# Side-chain swaps in a nanobody designed against a Halobiforma protein

The target was a halobacterial output domain-containing protein from Halobiforma, or possibly one domain of it.

Target sequence: MVTNDCDRSPDEPLLRTERRESESILQTLVRAIAAAEGVPAAELEALYESVDAGALAELLEHADRRGTEVRVGFTVGEYDVVASLEETMTVHVYDGQ

Starting nanobody (both chains numbered sequentially): QVQLVESGGGLVQPGGSLRLSCAASGFTDSIRAFAWFRQAPGKEREGVSWLAVDDDITTYVDSVKDRFTISRHNANNTVYLQMNMLKPEDTAIYYCAARTGGGNIRRPENYDYWGQGTQVTVSS

A model of the two together, with the target as the first chain:
Amino acid sequence: MVTNDCDRSPDEPLLRTERRESESILQTLVRAIAAAEGVPAAELEALYESVDAGALAELLEHADRRGTEVRVGFTVGEYDVVASLEETMTVHVYDGQ
Amino acid sequence: QVQLVESGGGLVQPGGSLRLSCAASGFTDSIRAFAWFRQAPGKEREGVSWLAVDDDITTYVDSVKDRFTISRHNANNTVYLQMNMLKPEDTAIYYCAARTGGGNIRRPENYDYWGQGTQVTVSS
């Protein structure tokens, strides 16, 4: 008999998205987090202040230009975010608590 | 004045398909997210699918992934749930929900507006 504890598996993301051809890495990160919060990207200004998203995006852009596969995890507000750079960029947003 | 009206429920055999619709009207603020929830007899209400309106990003509970698709018609605030490969465990009352505020998209307490529900029954 399975309990309701299995319904909140920690490895199930709130959402997943892939980088669009027209997006920068930063734009992809912002879009994913905004979607998890259900708000426009412009309303995420406070979350940017808690994480240096620009520096993270520059690190990922550097890895992308070298063709290096990379996976980076970080916390923004109540979310844990994992960005993976392989053939395409994928962002998973998790409930951090 | 604010209304969410579901339609499209019914009885279907296992393996069949249904398409649920949810028409939103009377909103004065922009809707920021839609969701489908369901409640089976004797069980707690659970989330099924969510759609963030600004970028049309969708997400699903694992049990319906690859079988259900949430979508939206841009012009008329109607959201759909296409349900394919239906199983008896999908039997439930399905509720449309919407919100104009923010917060974790999956949490039902962040949804201010709810439809009355439509019954989906999957049986031989």
């Amino acid at each position: 008999m399975v309990t309701n504890d299995c319904d909140r598996s920690p490895d199930e993301p709130l959402l997943r998205t892939e980088r669009r051809e027209s997006e920068s890495i930063l734009q992809t990160l912002v879009r994913a987090i905004a979607a998890a919060e259900g708000v426009p990207a412009a309303e995420l200004e406070a979350l940017y202040e808690s994480v240096d998203a620009g520096a993270l995006a520059e690190l990922l852009e550097h890895a992308d230009r070298r063709g290096t596969e990379v996976r980076v995890g970080f916390t923004v507000g109540e979310y844990d975010v994992v960005a993976s750079l392989e053939e395409t960029m994928t962002v998973h947003v998790y409930d951090g608590q | 004045q604010v209304q969410l009206v579901e339609s499209g429920g019914g009885l279907v055999q296992p393996g069949g398909s249904l398409r649920l619709s949810c028409a939103a009207s009377g909103f004065t603020d922009s809707i920021r997210a839609f969701a489908w929830f369901r409640q089976a007899p004797g069980k707690e209400r659970e989330g099924v699918s969510w759609l963030a309106v600004d970028d049309d990003i969708t997400t699903y509970v694992d049990s319906v992934k690859d079988r259900f698709t949430i979508s939206r018609h841009n012009a008329n605030n109607t959201v759909y749930l296409q349900m394919n490969m239906l199983k008896p465990e999908d039997t439930a009352i399905y509720y449309c929900a919407a919100r104009t505020g923010g917060g974790n998209i999956r949490r039902p307490e962040n949804y201010d507006y709810w439809g009355q529900g439509t019954q989906v029954t999957v049986s031989s």

All structures and outcomes here were computed rather than measured, with each swap judged by how a model rated the predicted interface.

## 1. T59→D

Swapping T59→D in the nanobody's CDR2 was expected to hurt badly compared with the starting design, which remained the reference. The threonine had hydrogen-bonded to the backbone of target L14 and rested against L14 and L15, on a strand. With aspartate, the model could not place the nanobody reliably. Threonine offers both a hydroxyl and a methyl group, so it probably suited this mix of backbone and greasy side chains better than a charged carboxylate did.

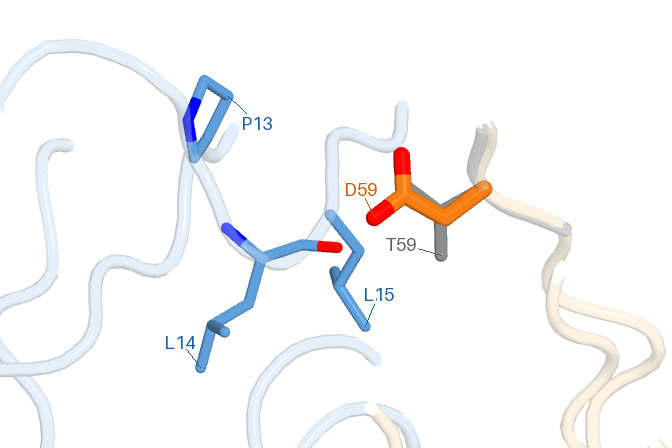
T59→D near target P13, L14 and L15, with the variant laid onto the earlier pose, the old side chain in gray, the new one in orange and target residues in blue. Each close-up shows one of several predicted models, with close polar atoms joined by dashes; only those that persist from model to model count as bonds in the text.

## 2. A52→V/D55→N

The CDR2 pair A52→V/D55→N was expected to help, and it became the reference. Valine sat against target A35, as alanine had. Asparagine kept the aspartate's backbone hydrogen bond to target R20 and its packing on R31. One swap added nonpolar bulk and the other removed a charge, but the unchanged contacts did not explain the gain, and neither swap could be credited alone.

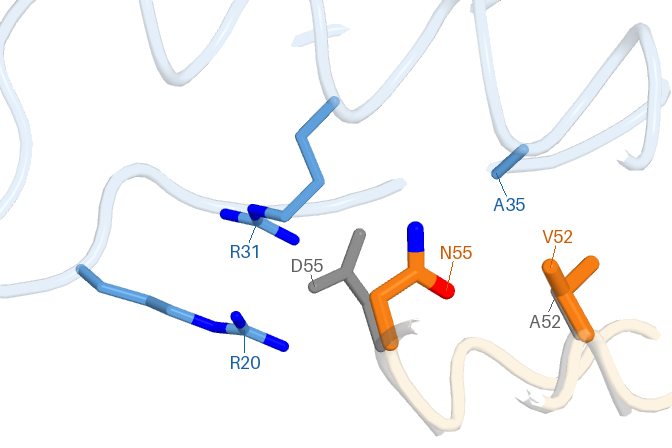
A52→V/D55→N with target R20, R31 and A35.

## 3. I57→T

I57→T, also in CDR2, was predicted to help. Isoleucine had lain against R31 and A35 on a target helix. Threonine held on to A35, packed against target L15 and formed a hydrogen bond with R31. It has the same branching near the backbone as isoleucine but carries a hydroxyl, a plausible advantage where nonpolar residues border an arginine. The reference now carried V52, N55 and T57.

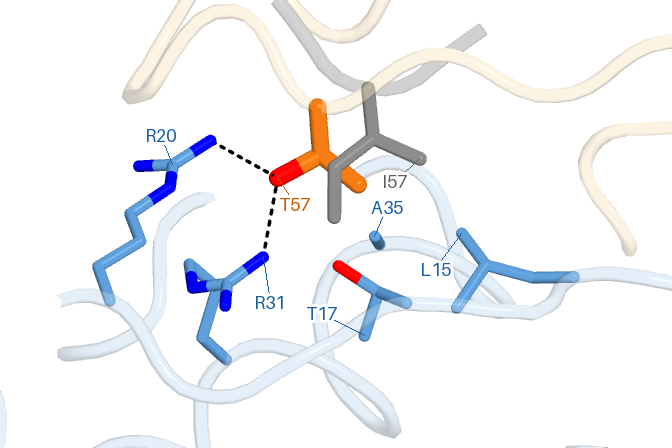
I57→T among target L15, T17, R20, R31 and A35.

## 4. N55→E/R99→K

Combining N55→E in CDR2 with R99→K in CDR3 was expected to hurt, so the reference stood. Glutamate traded the backbone hydrogen bond to target R20 for a salt bridge and still packed on R31. Lysine preserved the arginine's hydrogen bond to the backbone of target E37.

Both looked reasonable locally, but nanobody T57 lost its packing on target L15 and its hydrogen bond to R31. That may have outweighed the salt bridge and a new contact between nanobody V52 and target G38. Which swap was responsible remained unclear.

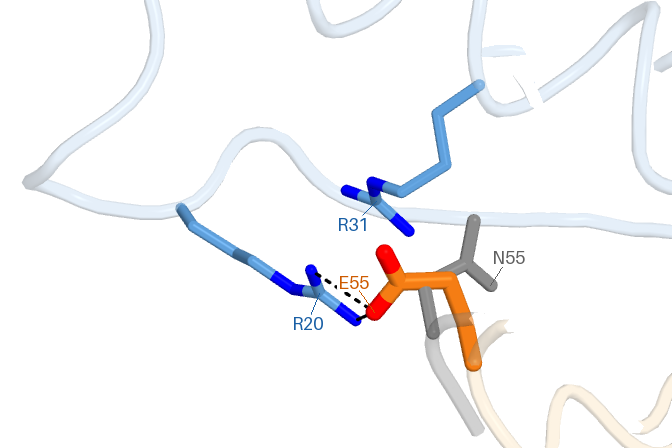
The N55→E swap beside target R20 and R31.

## 5. T57→G

With T57→G, the prediction was that the swap would hurt a great deal. Glycine removed the side chain that had touched target L15 and A35 and hydrogen-bonded to R31, and no dependable pose emerged. Together with the isoleucine result, this suggested that the site needed filling, ideally by something compact and partly polar. Glycine may also have loosened CDR2.

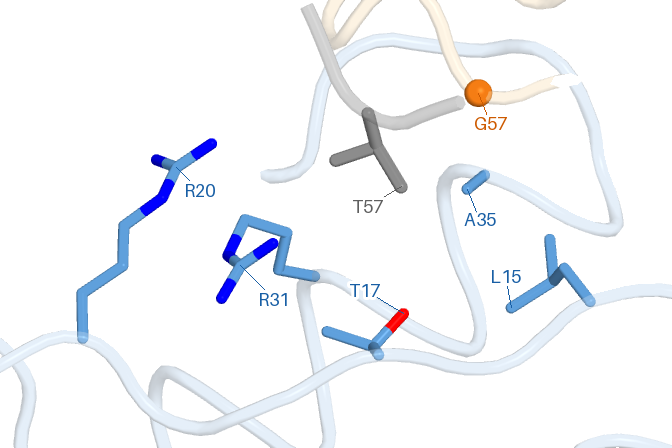
T57→G with target L15, T17, R20, R31 and A35.

## 6. D54→L/R106→K

D54→L/R106→K was expected to hurt severely. In the reference, D54 of CDR2 packed on target P40 and hydrogen-bonded to the backbone of A41. R106 of CDR3 formed a salt bridge with target E12, hydrogen-bonded to the backbone of P13 and L14, and lay against L14.

The variant's placement was too uncertain to read contacts from. Leucine has no side-chain hydrogen bonding, and lysine keeps arginine's charge without its broad, flat array of donors. Either change could have done the damage.

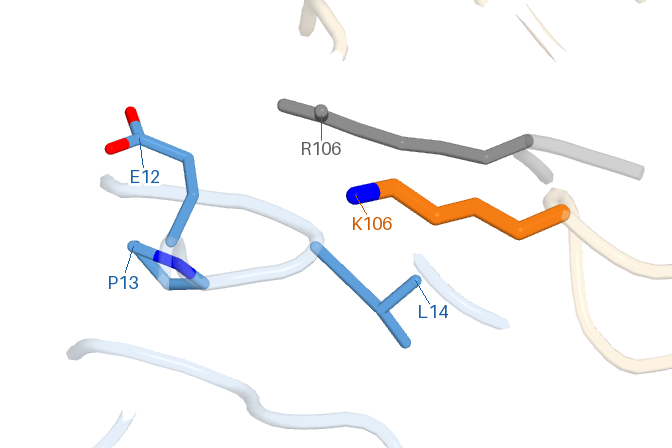
The R106→K swap near target E12, P13 and L14.

## 7. R106→I

On its own, R106→I was also predicted to hurt heavily, and it left the model unsure where the nanobody belonged. Isoleucine could in principle pack on target L14, but it could supply neither the salt bridge to E12 nor side-chain hydrogen bonds to the P13 and L14 backbone. Those polar interactions were probably central to the arginine's role.

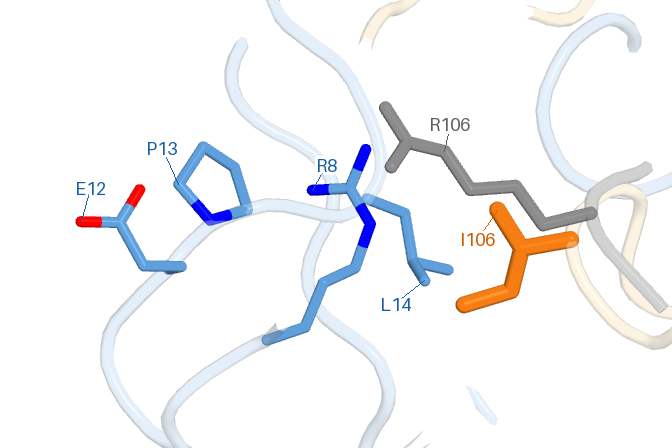
R106→I with target R8, E12, P13 and L14.

## 8. I105→L

The CDR3 swap I105→L was expected to hurt considerably. Like isoleucine, leucine packed on target A36 and made a backbone-to-backbone hydrogen bond with it, so the local contacts gave no explanation.

Elsewhere, nanobody R107 gained a salt bridge to target E78 and V52 reached target G38, while T57 lost its L15 packing and R31 hydrogen bond. Moving the side chain's branch point may have shifted how the nanobody sat, at a cost that the new contacts did not repay.

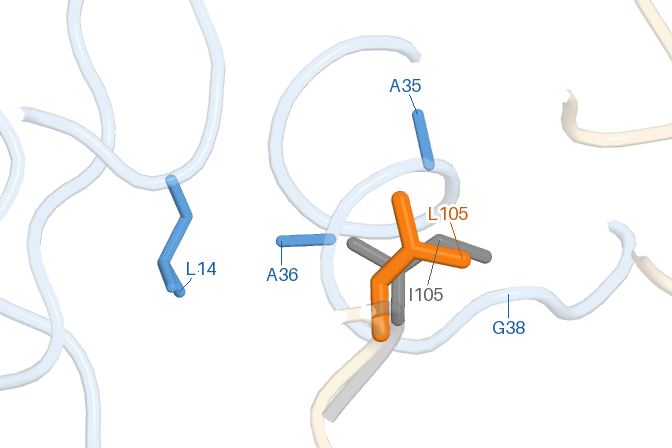
I105→L beside target L14, A35, A36 and G38.

## 9. N55→R/I105→L

Pairing N55→R with I105→L was likewise expected to hurt badly. Arginine kept the backbone hydrogen bond to target R20 and the packing on R31. It added a salt bridge to target E23, but also brought positive charge close to R20. Leucine retained the backbone bond to target A36 without packing on it, and nanobody T57 again lost its L15 contact and R31 hydrogen bond. Since I105→L had been costly alone, the result said little about arginine, except that it offered no rescue.

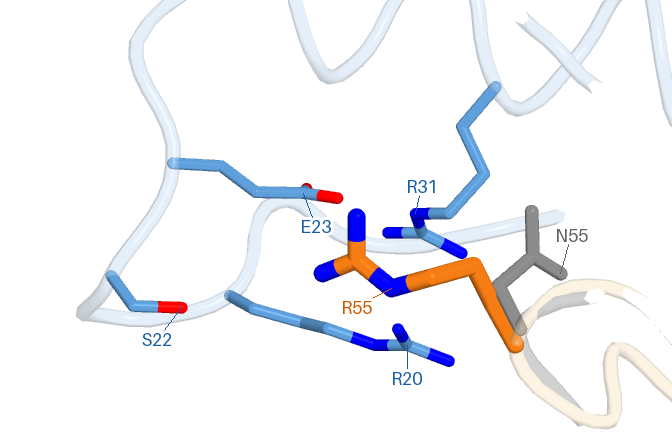
The N55→R swap among target R20, S22, E23 and R31.

## 10. R32→Y/D54→G

A large drop was predicted for R32→Y/D54→G. R32, in CDR1, had packed on target P40 and formed a salt bridge with E43. Tyrosine lay against target V39, P40 and E43 but could not replace the charge pairing. Glycine at nanobody position 54 made no steady contact, giving up the aspartate's hold on target P40 and A41.

Farther away, nanobody T57 lost its L15 packing and R31 hydrogen bond, and framework D62 lost its backbone bond to target E12. Aromatic packing apparently could not offset these losses, though the swaps were not separated.

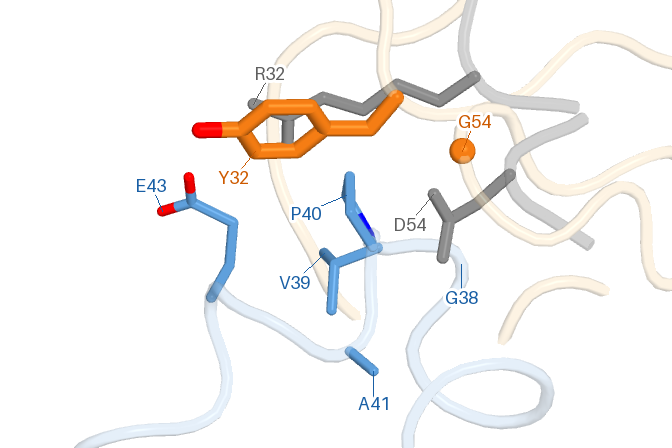
R32→Y/D54→G with target G38, V39, P40, A41 and E43.

## 11. R32→G/D54→R

At the same positions, R32→G/D54→R was expected to hurt sharply. No trustworthy arrangement of the complex came out. Glycine removed the side chain that had paired with target E43, while arginine replaced the small acid beside target P40 and A41 with a long base. Moving the positive charge from CDR1 to CDR2 was evidently no substitute for the original arrangement.

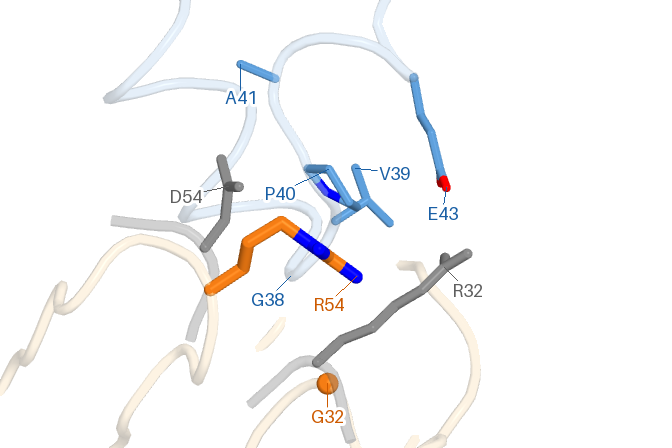
R32→G/D54→R near target G38, V39, P40, A41 and E43.

## 12. G103→F/R106→Y

G103→F/R106→Y, both in CDR3, was expected to hurt greatly. G103 had made a backbone-to-backbone hydrogen bond with target E37, and R106 had engaged target E12, P13 and L14. With both aromatic rings present, the model settled on no convincing pose. Phenylalanine may have crowded the loop, but losing the arginine had already been very damaging alone and could have been enough here.

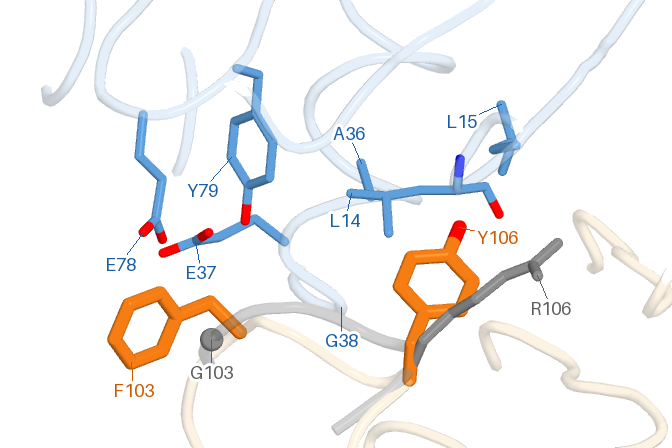
G103→F/R106→Y laid onto the earlier pose, with target L14, L15, A36, E37, G38, E78 and Y79.

## 13. G103→N

The single swap G103→N was predicted to hurt. The backbone hydrogen bond with target E37 survived, the new side chain gained no contact, and nanobody T57 slipped off target L15. The contacts explained little beyond that. Glycine may have let CDR3 adopt a shape, or approach the target closely, in a way that larger residues made harder.

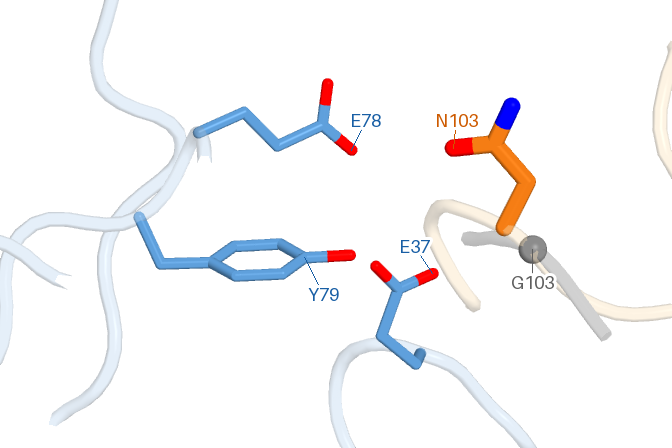
G103→N beside target E37, E78 and Y79.

## 14. I105→S

I105→S was expected to hurt a lot, and the nanobody's position on the target became uncertain. Serine still had the backbone atoms that bonded to target A36, but lacked the nonpolar bulk that had packed against it. With leucine also faring poorly, the position appeared to depend on isoleucine's particular shape as well as its greasiness.

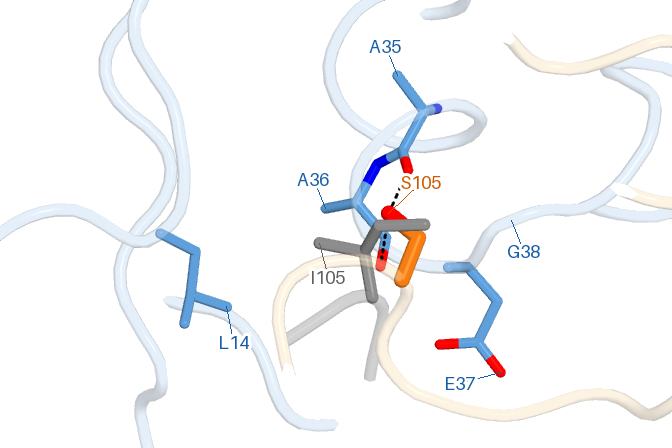
I105→S with target L14, A35, A36, E37 and G38.

## 15. R106→L

For R106→L, the expectation was again that it would hurt severely. As with isoleucine, there was no reliable pose to inspect. A differently shaped hydrocarbon still offered nothing to target E12 or the backbone of P13 and L14, which strengthened the inference that this site needed arginine's polar end.

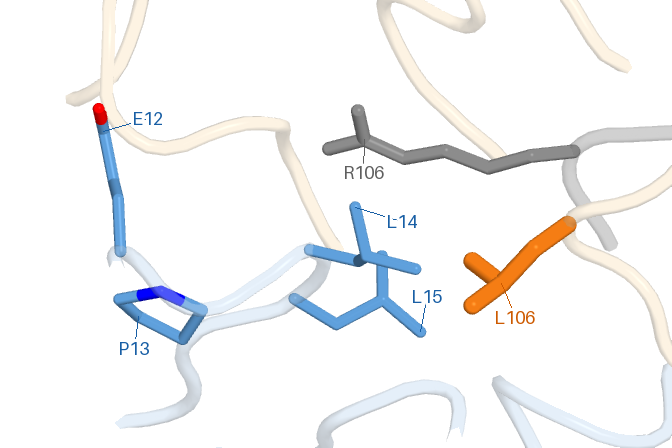
R106→L near target E12, P13, L14 and L15.

## 16. N104→L

N104→L in CDR3 was expected to hurt substantially. Asparagine had packed on target L14 while hydrogen-bonding to target D95, and the model could not dock the leucine version with confidence. Leucine is similar in size but has no amide, so it probably left the D95 carboxylate facing a nonpolar group.

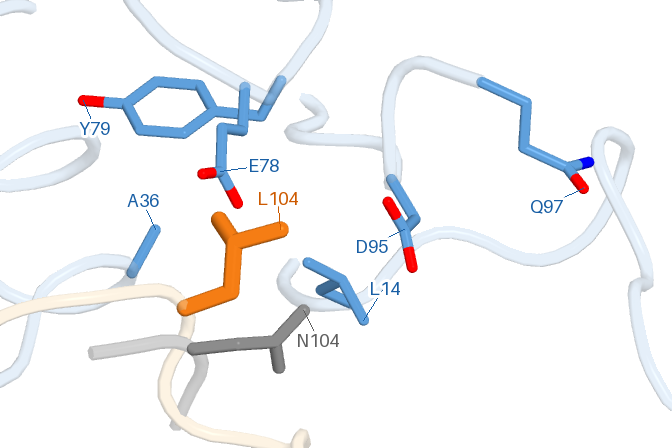
N104→L among target L14, A36, E78, Y79, D95 and Q97.

## 17. V52→A/N55→E

V52→A/N55→E was expected to help, and it replaced the reference that had stood since variant 3. Alanine, the starting residue, still touched target A35. Glutamate kept the backbone hydrogen bond to target R20 and the packing on R31. It also lay along target A34, A35 and A41 and hydrogen-bonded to the A41 backbone.

In variant 4, alongside V52 and K99, the same glutamate had instead formed a salt bridge with target R20. The smaller alanine may have left it room to settle along the helix, but position 99 also differed, so the gain belonged to the pair.

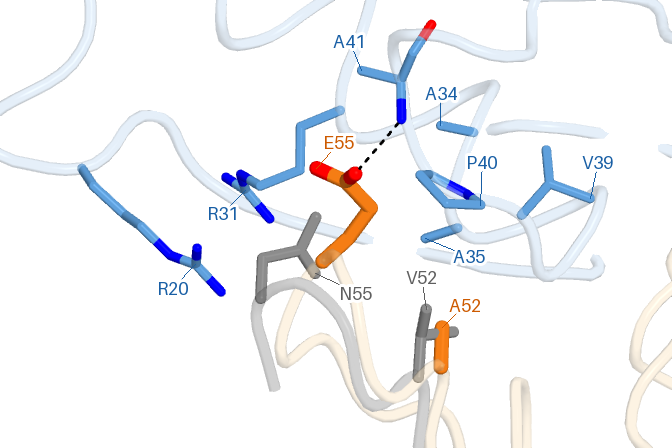
V52→A/N55→E with target R20, R31, A34, A35, V39, P40 and A41.

## 18. G102→L/G103→P

The CDR3 pair G102→L/G103→P was predicted to hurt badly, and the reference was kept. G102 had only grazed target E37, G38 and V39, while G103 had bonded to the E37 backbone. The variant yielded no well-defined complex. Proline restricts the backbone and lacks an amide hydrogen, and leucine adds bulk, so either could have disturbed this glycine-rich turn.

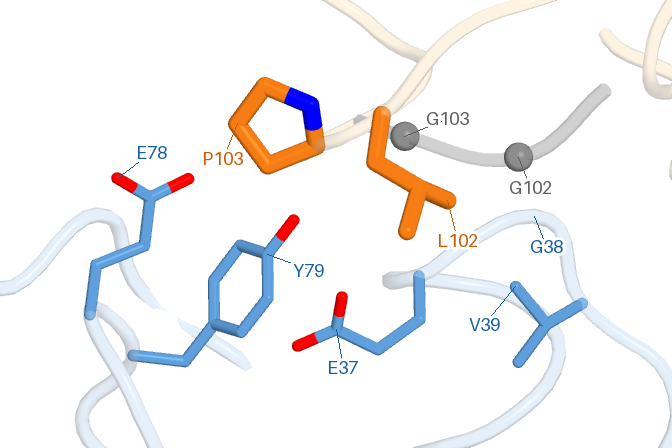
G102→L/G103→P near target E37, G38, V39, E78 and Y79.

## What the predictions favored

The best design was variant 17, which differed from the start only by D55→E/I57→T. Its predicted interface was far better than the starting one, though the model's confidence in it was only moderate.

Final nanobody: QVQLVESGGGLVQPGGSLRLSCAASGFTDSIRAFAWFRQAPGKEREGVSWLAVDEDTTTYVDSVKDRFTISRHNANNTVYLQMNMLKPEDTAIYYCAARTGGGNIRRPENYDYWGQGTQVTVSS

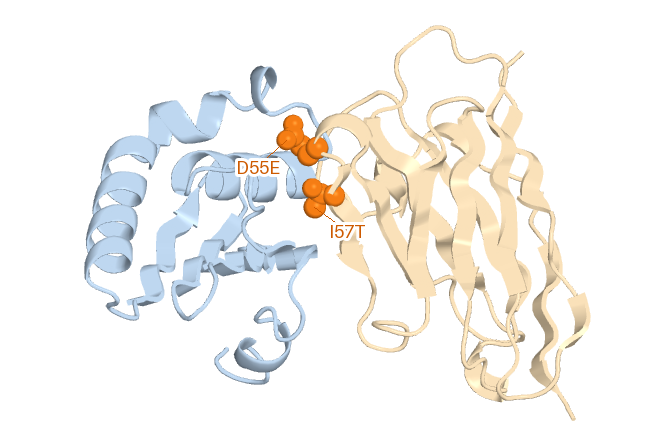
The whole final complex, with the target in pale blue, the nanobody in pale orange and the side chains that differ from the start as orange spheres.

In CDR3, the predictions favored keeping the starting residues. R106 supplied charge and hydrogen bonds to target E12, P13 and L14, I105 fitted against target A36, and N104 offered an amide to target D95. Position 103 did best as glycine against the target's E37 backbone. Nanobody R99 also bonded to that backbone and R107 paired with target D95, though neither was tested alone.

In CDR2, they favored compact, partly polar threonines: T59 against target L14 and L15, and T57 against target L15 and A35, with hydrogen bonds to R20 and R31 in the final design. Glutamate at 55, together with alanine at 52, extended the contact along the target helix to A41. Nanobody R32 and D54 seemed worth keeping beside target P40, with R32 pairing with E43, although they were only changed in double swaps.

The predictions argued against nonpolar residues at nanobody positions 104 and 106, aspartate at 59, glycine at 57, added bulk at 103, and leucine or serine at 105. A new salt bridge was no guarantee of improvement, since the variants that gained one while loosening T57's hold on the target were all expected to hurt.